The target is a PPPDE peptidase from Plasmodiidae.

Target sequence: MSSNFMKNTEINAKKKKFPYCVVFTYLPYLSTFVPIIGHVGICTSSGVIHDFSSSYTISVDDMAFGEPLKYWQLDKKHFPLSITDEFFDEAIFKADEEFSKSRHNLIMNNCHHHVCMALNNLNYKGKRNWTPFKLVLNLFLHGHFVS

Starting binder: MPPRIRLRVRRNGPRFEFVRIDGRLYVRSLDSKSRLRPIDDPEGLEQFEDYLRRRLGPEDLEELVELARRVLR

Here is the predicted structure of the unmutated complex.
Amino acid sequence: MSSNFMKNTEINAKKKKFPYCVVFTYLPYLSTFVPIIGHVGICTSSGVIHDFSSSYTISVDDMAFGEPLKYWQLDKKHFPLSITDEFFDEAIFKADEEFSKSRHNLIMNNCHHHVCMALNNLNYKGKRNWTPFKLVLNLFLHGHFVS
Amino acid sequence: MPPRIRLRVRRNGPRFEFVRIDGRLYVRSLDSKSRLRPIDDPEGLEQFEDYLRRRLGPEDLEELVELARRVLR
């Protein structure tokens, strides 16, 4: 039973712990002109950041372009009642496996697509059609700046 | 290009890269830019663990190896 899903949701920026979060940081140059577009990652139940950082490469607790500036913690109510931390983490690891075999492409296959695949694997909000646009919109609407 | 995971052990700690090449798992230190070492058999894994156990806690090391095995399976 998943009665202990999301029992510890404490954000600790000093220790780079962002449990169940999508995280965001600025890209050099591009974010100066379009600040809502940046680099993103998805964090495990234990708060460890995973990001598709370059072709064939997944970074773990070593986020590209620096430490997170914003986080969006996923909401427990948008998951099935039977979900577990193990299922949550496995959804991320499946996305990691797929993207570790992929070339990075700014338009078709980038860090946003990796996070979207994780959300699709989770069926977050009952959806399997997460896109970079929906991801960025949700970060804007629900995200918080790291203090 | 072979799939790889780059990871940092602790905040500001050492960085490692795990790479799967032709079904075998390898590791190297990114900080020292060391050569890839195989860790996909018991002897290779033990040597890798012995090397790092002197620098890391045993729990951190086991978590690193397991993560790499799960992601690069």

All structures and effects on binding described here came from a prediction model, and none was measured in a laboratory.

## Variant 1: R15→T and V71→A

In the starting binder, R15 on strand 2 formed a salt bridge with target D62, and V71 on helix 2 rested against target F93 and D96. Together, R15→T and V71→A were predicted to weaken binding. The model could not place this variant reliably, so there were no new contacts to read. Losing the charge, trimming the hydrophobic side chain, or both could have been responsible. The starting design remained the running best.

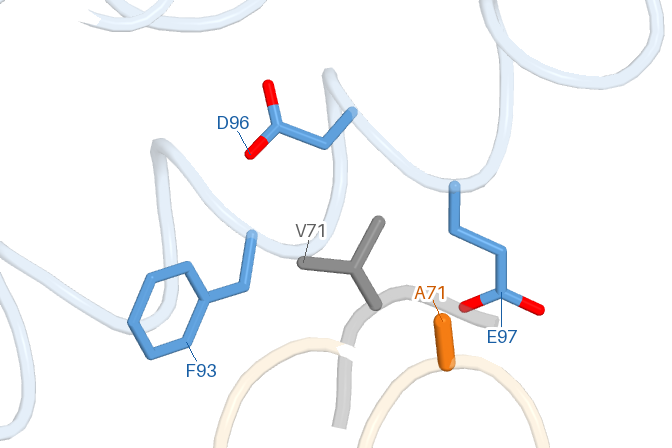
Binder V71→A beside target F93, D96 and E97, with the old side chain gray, the new one orange and target residues blue. Here and below, any dashes link polar atoms that lie close in one sampled model; some don't hold up in repeat predictions, and the text doesn't count them.

## Variant 2: R4→H and E46→R

Binder R4, in the N-terminal loop, made backbone hydrogen bonds with target Y56 and I58 and touched T57. Binder E46, on helix 1, had no lasting target contact. The model suggested that R4→H with E46→R greatly enhanced recognition of the target, and this became the running best.

H4 only grazed target Y56 and R46 made no stable contact, but the pose moved. Binder R6 traded its backbone bond to target V60 for one to Y56, and binder I5 met target S100 and K101. Binder M1 left target Y56, and binder P3 left target S100. Strand 1 apparently slid by two residues into a better-fitting register, though neither mutation could be credited alone.

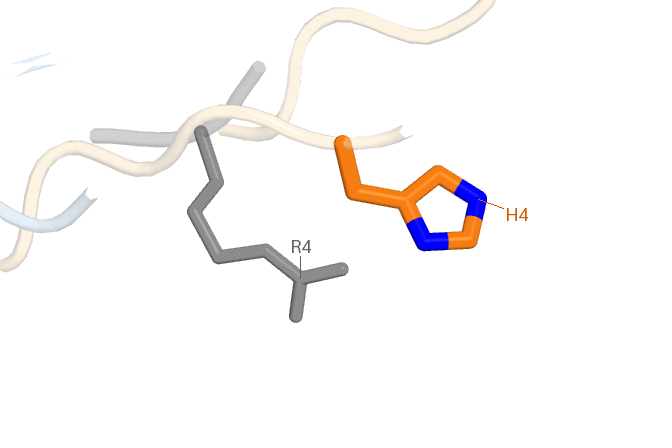
Binder R4→H, with the old binder laid onto the new pose and no target residue near enough to draw.

## Variant 3: L67→M

Binder L67, on helix 2, lay against target V60 and F93. According to the prediction, L67→M made the binder worse at holding the target. Methionine kept the V60 contact but lost F93. Both side chains are hydrophobic, so shape was the likely issue, with branched leucine spanning this patch better than a flexible, unbranched chain. L67 stayed.

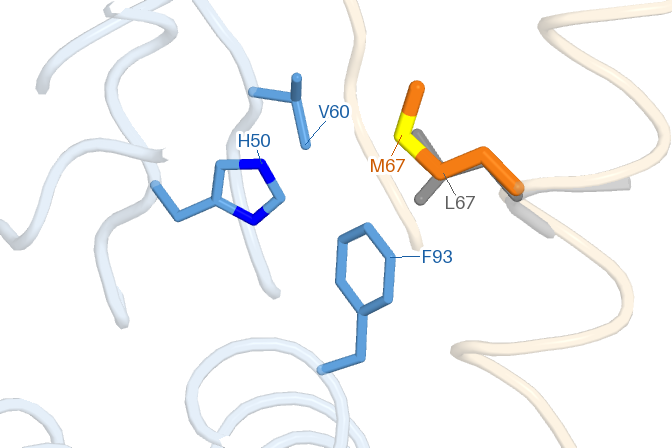
Binder L67→M with target H50, V60 and F93.

## Variant 4: R10→W and L67→G

In the shifted pose, binder R10 on strand 1 bonded to target V60 through the backbone and formed a salt bridge with D62, close to the positively charged target K16. Binder L67 covered target V60 and F93. On a quick computed pass, R10→W with L67→G seemed to hurt binding badly, and both were dropped. No trustworthy pose emerged. Tryptophan removes the charge, while glycine removes a hydrophobic side chain and tends to destabilize helices, so either could have done the damage.

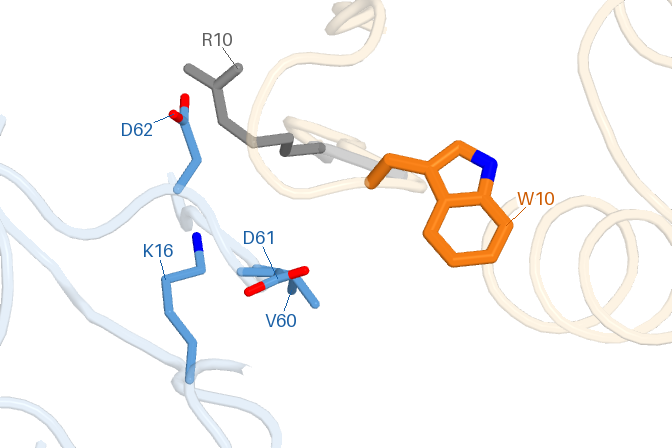
Binder R10→W, laid onto the earlier design's pose, with target K16, V60, D61 and D62.

## Variant 5: R70→Q

Binder R70, on helix 2, formed salt bridges with target E90 and E97 and leaned on F93. R70→Q was predicted to weaken binding sharply, so arginine stayed. The model found no dependable placement for the variant. Glutamine is shorter and neutral, which suggested that this acidic target helix needed a positive charge with a long reach.

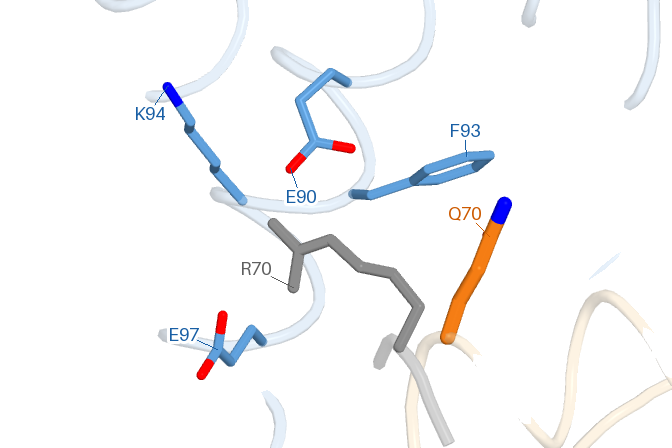
Binder R70→Q, laid onto the earlier design's pose, with target E90, F93, K94 and E97.

## Variant 6: M1→E and R70→N

At the binder's N-terminus, M1 touched target K101, while binder R70 engaged target E90, F93 and E97. The model suggested that M1→E with R70→N severely hindered recognition, and neither was kept. E1 found no stable partner despite its opposite charge to the lysine. N70 still touched F93 but made neither salt bridge. Given variant 5, losing the arginine was probably enough to explain the result.

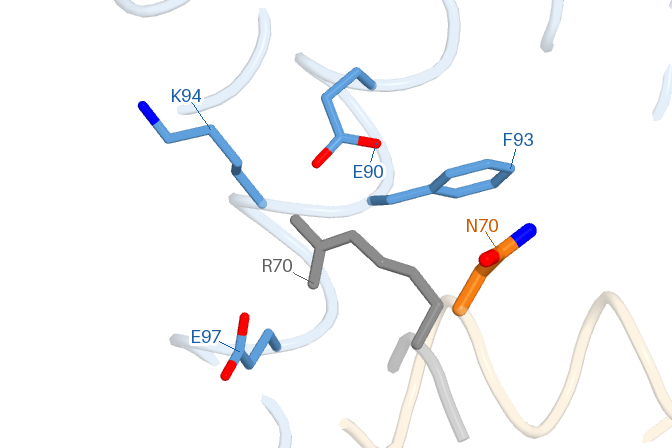
Binder R70→N with target E90, F93, K94 and E97.

## Variant 7: P14→M

Binder P14, on strand 2, had no persistent contact with the target. According to the prediction, P14→M made the binder better at holding the target, and it joined R4→H and E46→R in the running best.

M14 had no persistent contact either. Elsewhere, binder V9 gained contact with target V60 and binder V71 with target I58 and F93, while binder R70 lost its bridge to target E97. Proline restricts the backbone and lacks an amide hydrogen, so replacing it may have let the sheet settle more snugly.

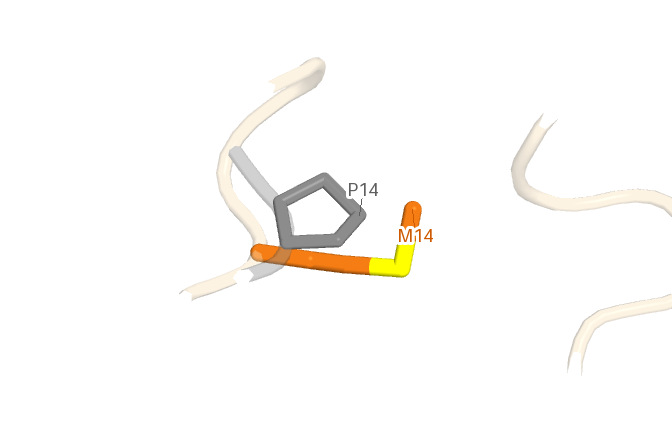
Binder P14→M, with no target residue close enough to show.

## Variant 8: R8→Q and R10→H

On strand 1, binder R8 touched target T57 and paired its backbone with I58 and V60. Binder R10 bonded to target V60 and bridged to D62. A quick computed pass on R8→Q with R10→H pointed to a large loss of binding, and the pair was discarded.

Q8 kept its predecessor's contacts. H10 kept the V60 bond and added hydrogen bonds to target K16 and the D61 backbone, but touched D62 without a salt bridge. Binder R15 stopped packing against target D62, and binder V71 lost target I58 and F93. The added hydrogen bonds apparently could not repay the lost charge pairing and packing.

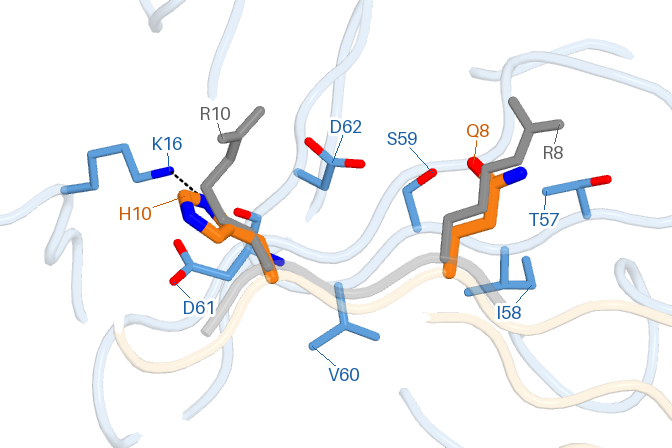
Binder R8→Q and R10→H with target K16 and the stretch from T57 to D62.

## Variant 9: R6→Q

Binder R6, on strand 1, made backbone hydrogen bonds with target Y56 and I58 and lay across T57. R6→Q was predicted to weaken binding and was not carried forward. Only the I58 bond survived. Glutamine offers the same backbone groups, so arginine's long side chain may have helped hold this end of the strand in place by resting on T57.

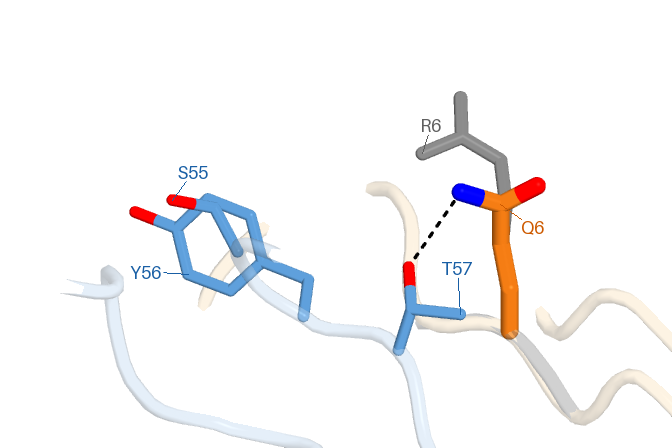
Binder R6→Q with target S55, Y56 and T57.

## Variant 10: P2→F and H4→L

In the binder's N-terminal loop, P2 nestled against target Y56 and K101, and H4 brushed Y56. The model suggested that P2→F with H4→L hindered recognition, leaving the running best as it was. L4 still only brushed Y56, F2 had no lasting contact, and binder I5 lost target K101. Proline's compact, rigid ring may have positioned the loop, although its role was not isolated.

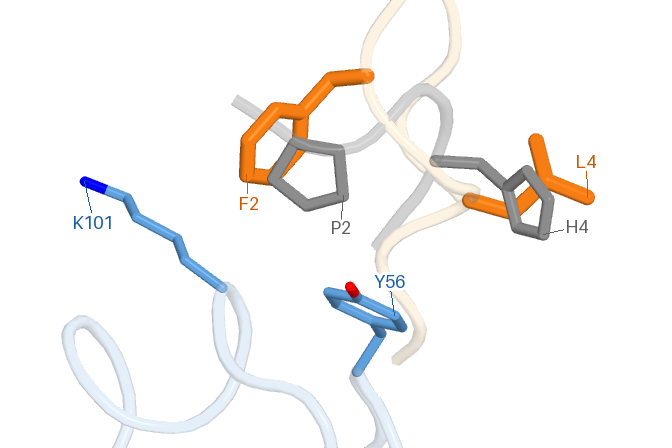
Binder P2→F and H4→L with target Y56 and K101.

## Variant 11: I5→Q and R15→H

Binder I5, on strand 1, touched target S100 and K101, and binder R15 lay against target D62 in a salt bridge. According to the prediction, I5→Q with R15→H left the binder about equally good at holding the target, so the running best did not change.

Q5 touched and hydrogen-bonded to S100, and H15 did the same with D62. Binder R70 regained its bridge to target E97, while binder V71 gained a backbone hydrogen bond to target S100 and lost F93. New polar contacts plausibly offset the losses, though one mutation could have masked the other.

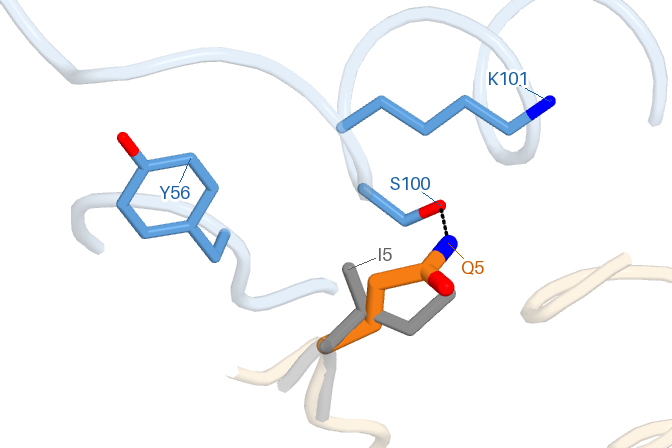
Binder I5→Q with target Y56, S100 and K101.

## Variant 12: R70→E

In the running best, binder R70 bridged to target E90 and rested on F93. On a quick computed pass, R70→E seemed to hurt binding severely and was rejected. The new glutamate sat near target E90, and the F93 contact was gone. Reversing the charge most likely turned an attraction into a repulsion.

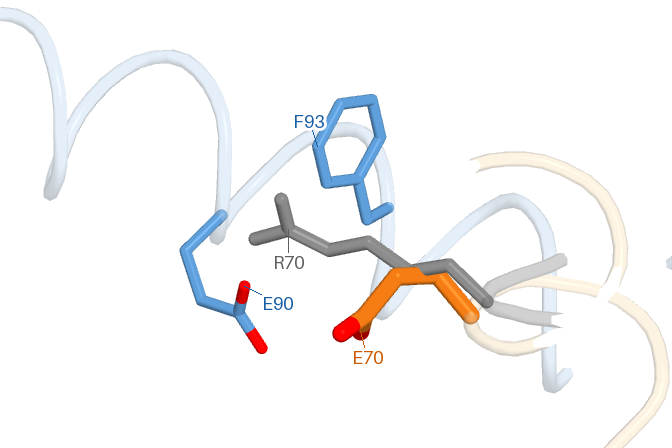
Binder R70→E with target E90 and F93.

## Variant 13: V71→K

Binder V71 sat among target I58, F93 and D96. V71→K was predicted to weaken binding greatly, so valine stayed. The modelled placement was too uncertain to interpret. Target D96 might look like a partner for lysine, but I58 and F93 make the site largely hydrophobic, and a long charged side chain probably fitted poorly.

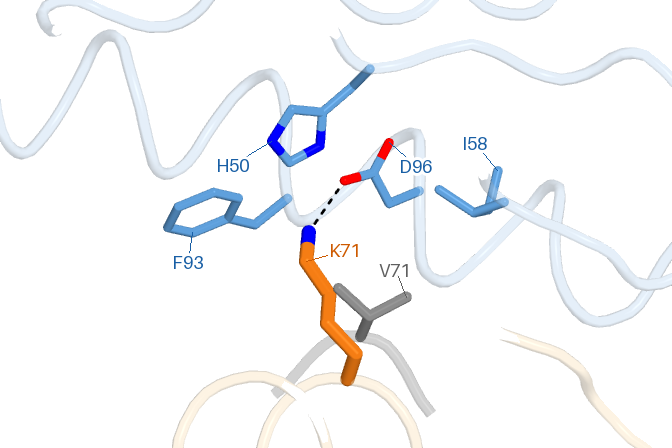
Binder V71→K with target H50, I58, F93 and D96.

## Variant 14: R10→N and R15→N

Binder R10 and R15 both formed salt bridges with target D62. The model suggested that R10→N with R15→N strongly hindered recognition, and both arginines were retained. N10 kept the backbone bond to target V60 and still touched D62, which N15 hardly reached. Binder V71 also lost target I58 and F93. Leaving D62 without either positive partner probably loosened the interface beyond that loop.

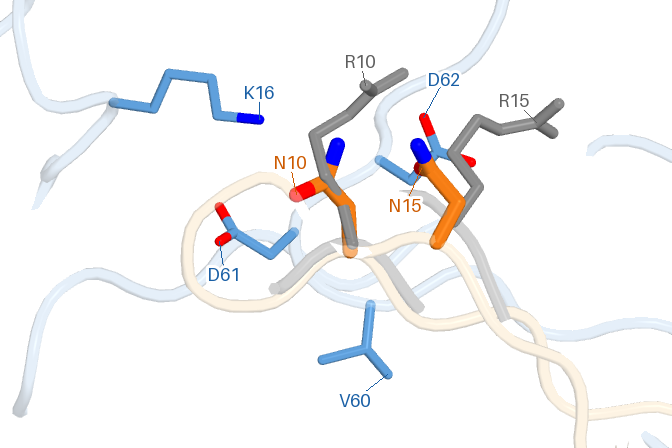
Binder R10→N and R15→N with target K16, V60, D61 and D62.

## Variant 15: P2→L and D60→P

Binder P2 touched target Y56 and K101, whereas binder D60, on helix 2, had no regular target contact. According to the prediction, P2→L with D60→P made the binder much worse at holding the target, and neither was kept. L2 lost the proline's contacts. Binder R8 picked up target S59, but binder V9 lost target V60. A proline within the helix may have distorted it, though that effect could not be separated from the loop change.

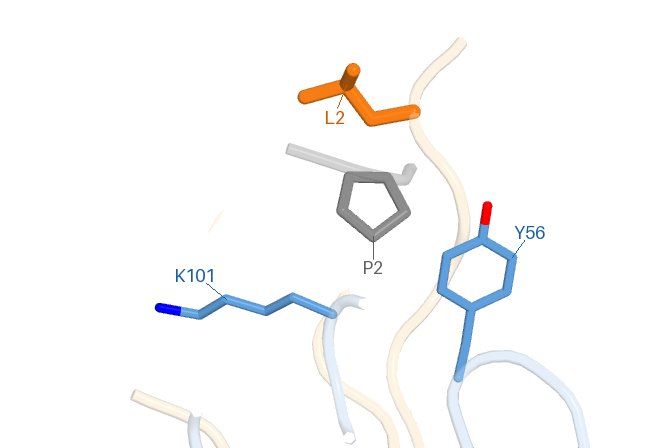
Binder P2→L with target Y56 and K101.

## Variant 16: M1→F and R70→K

Binder M1 rested on target K101, and binder R70 held target E90 and F93. A quick computed pass on M1→F with R70→K indicated weaker binding, so the running best stood. F1 made no stable contact, and K70 touched F93 without bridging to E90. The setback was milder than with the earlier R70 replacements. Lysine's charge may have helped a little without matching arginine's reach and geometry, but M1→F clouded the comparison.

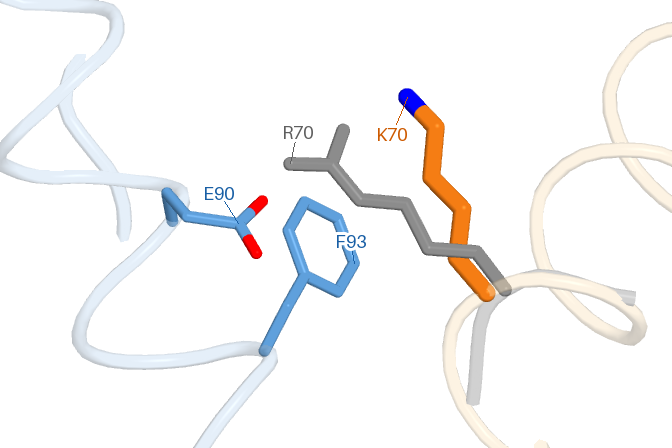
Binder R70→K with target E90 and F93.

## Variant 17: P2→F and L7→V

Binder P2 contacted target Y56 and K101, and binder L7, on strand 1, pressed against target I58 and V60. P2→F with L7→V was predicted to weaken binding greatly, and both were dropped.

F2 again had no stable partner, and V7 only skimmed I58 and V60. Binder L67 and V71 both lost target F93, and V71 also lost I58, although binder R11 gained a salt bridge to target D61. The decline exceeded that of variant 10, which shared P2→F, hinting that the shorter valine underfilled the hydrophobic center.

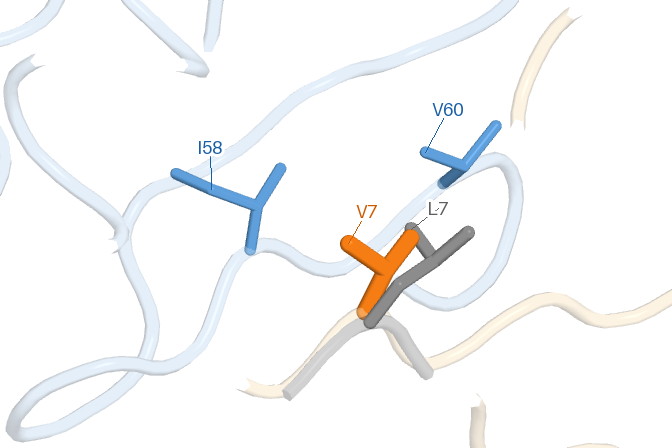
Binder L7→V with target I58 and V60.

## Variant 18: R70→A

R70→A replaced the binder arginine that paired with target E90 and lay against F93. The model suggested that this greatly hindered recognition, and it was not adopted. A70 made no lasting target contact, presumably because a methyl group offers neither charge nor reach. New contacts from binder R8 to target S59 and from binder R10 to target D61 did not appear to compensate.

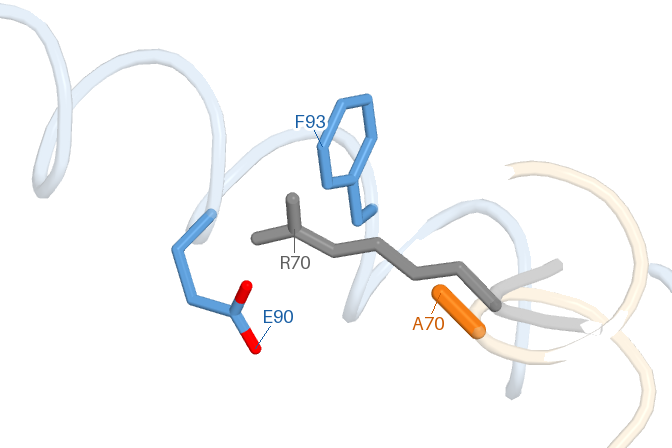
Binder R70→A with target E90 and F93.

## The final design and what the target favored

The best design overall was variant 7, carrying R4→H, P14→M and E46→R. It was predicted to bind far better than the start, with a confidently modelled interface.

Final binder: MPPHIRLRVRRNGMRFEFVRIDGRLYVRSLDSKSRLRPIDDPEGLRQFEDYLRRRLGPEDLEELVELARRVLR

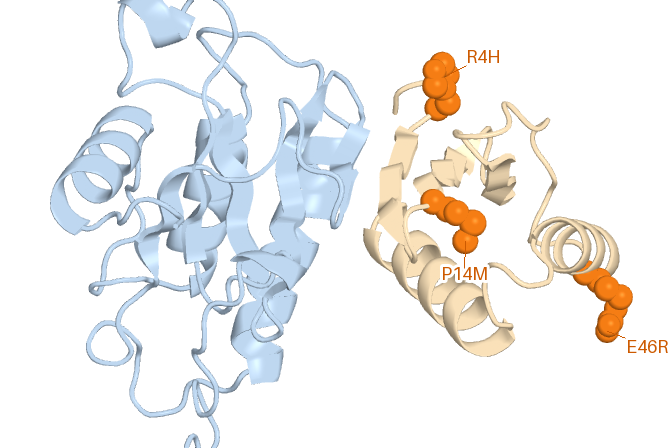
The whole final complex, with the target pale blue, the binder pale orange and side chains that differ from the start as orange spheres.

The predictions favored a binder strand paired with the target's Y56 to V60 stretch through the backbones of R6, R8 and R10. Beside it, they favored branched hydrophobic side chains at binder L7, L67 and V71, covering target I58, V60 and F93. Around that center, they preferred arginines facing acidic residues, especially binder R70 at target E90 and binder R10, supported by R15, at target D62. Binder positions 5 and 15 tolerated hydrogen-bonding replacements made together, whereas every variant lacking P2 fared worse, always alongside another mutation.

The predicted gains came from positions with little or no target contact, apparently by improving how the binder sat. The things to avoid, by these predictions, were replacing R70, stripping the positive charge around target D62, swapping R6 for glutamine, shrinking or charging the hydrophobic center, and probably putting proline into helix 2.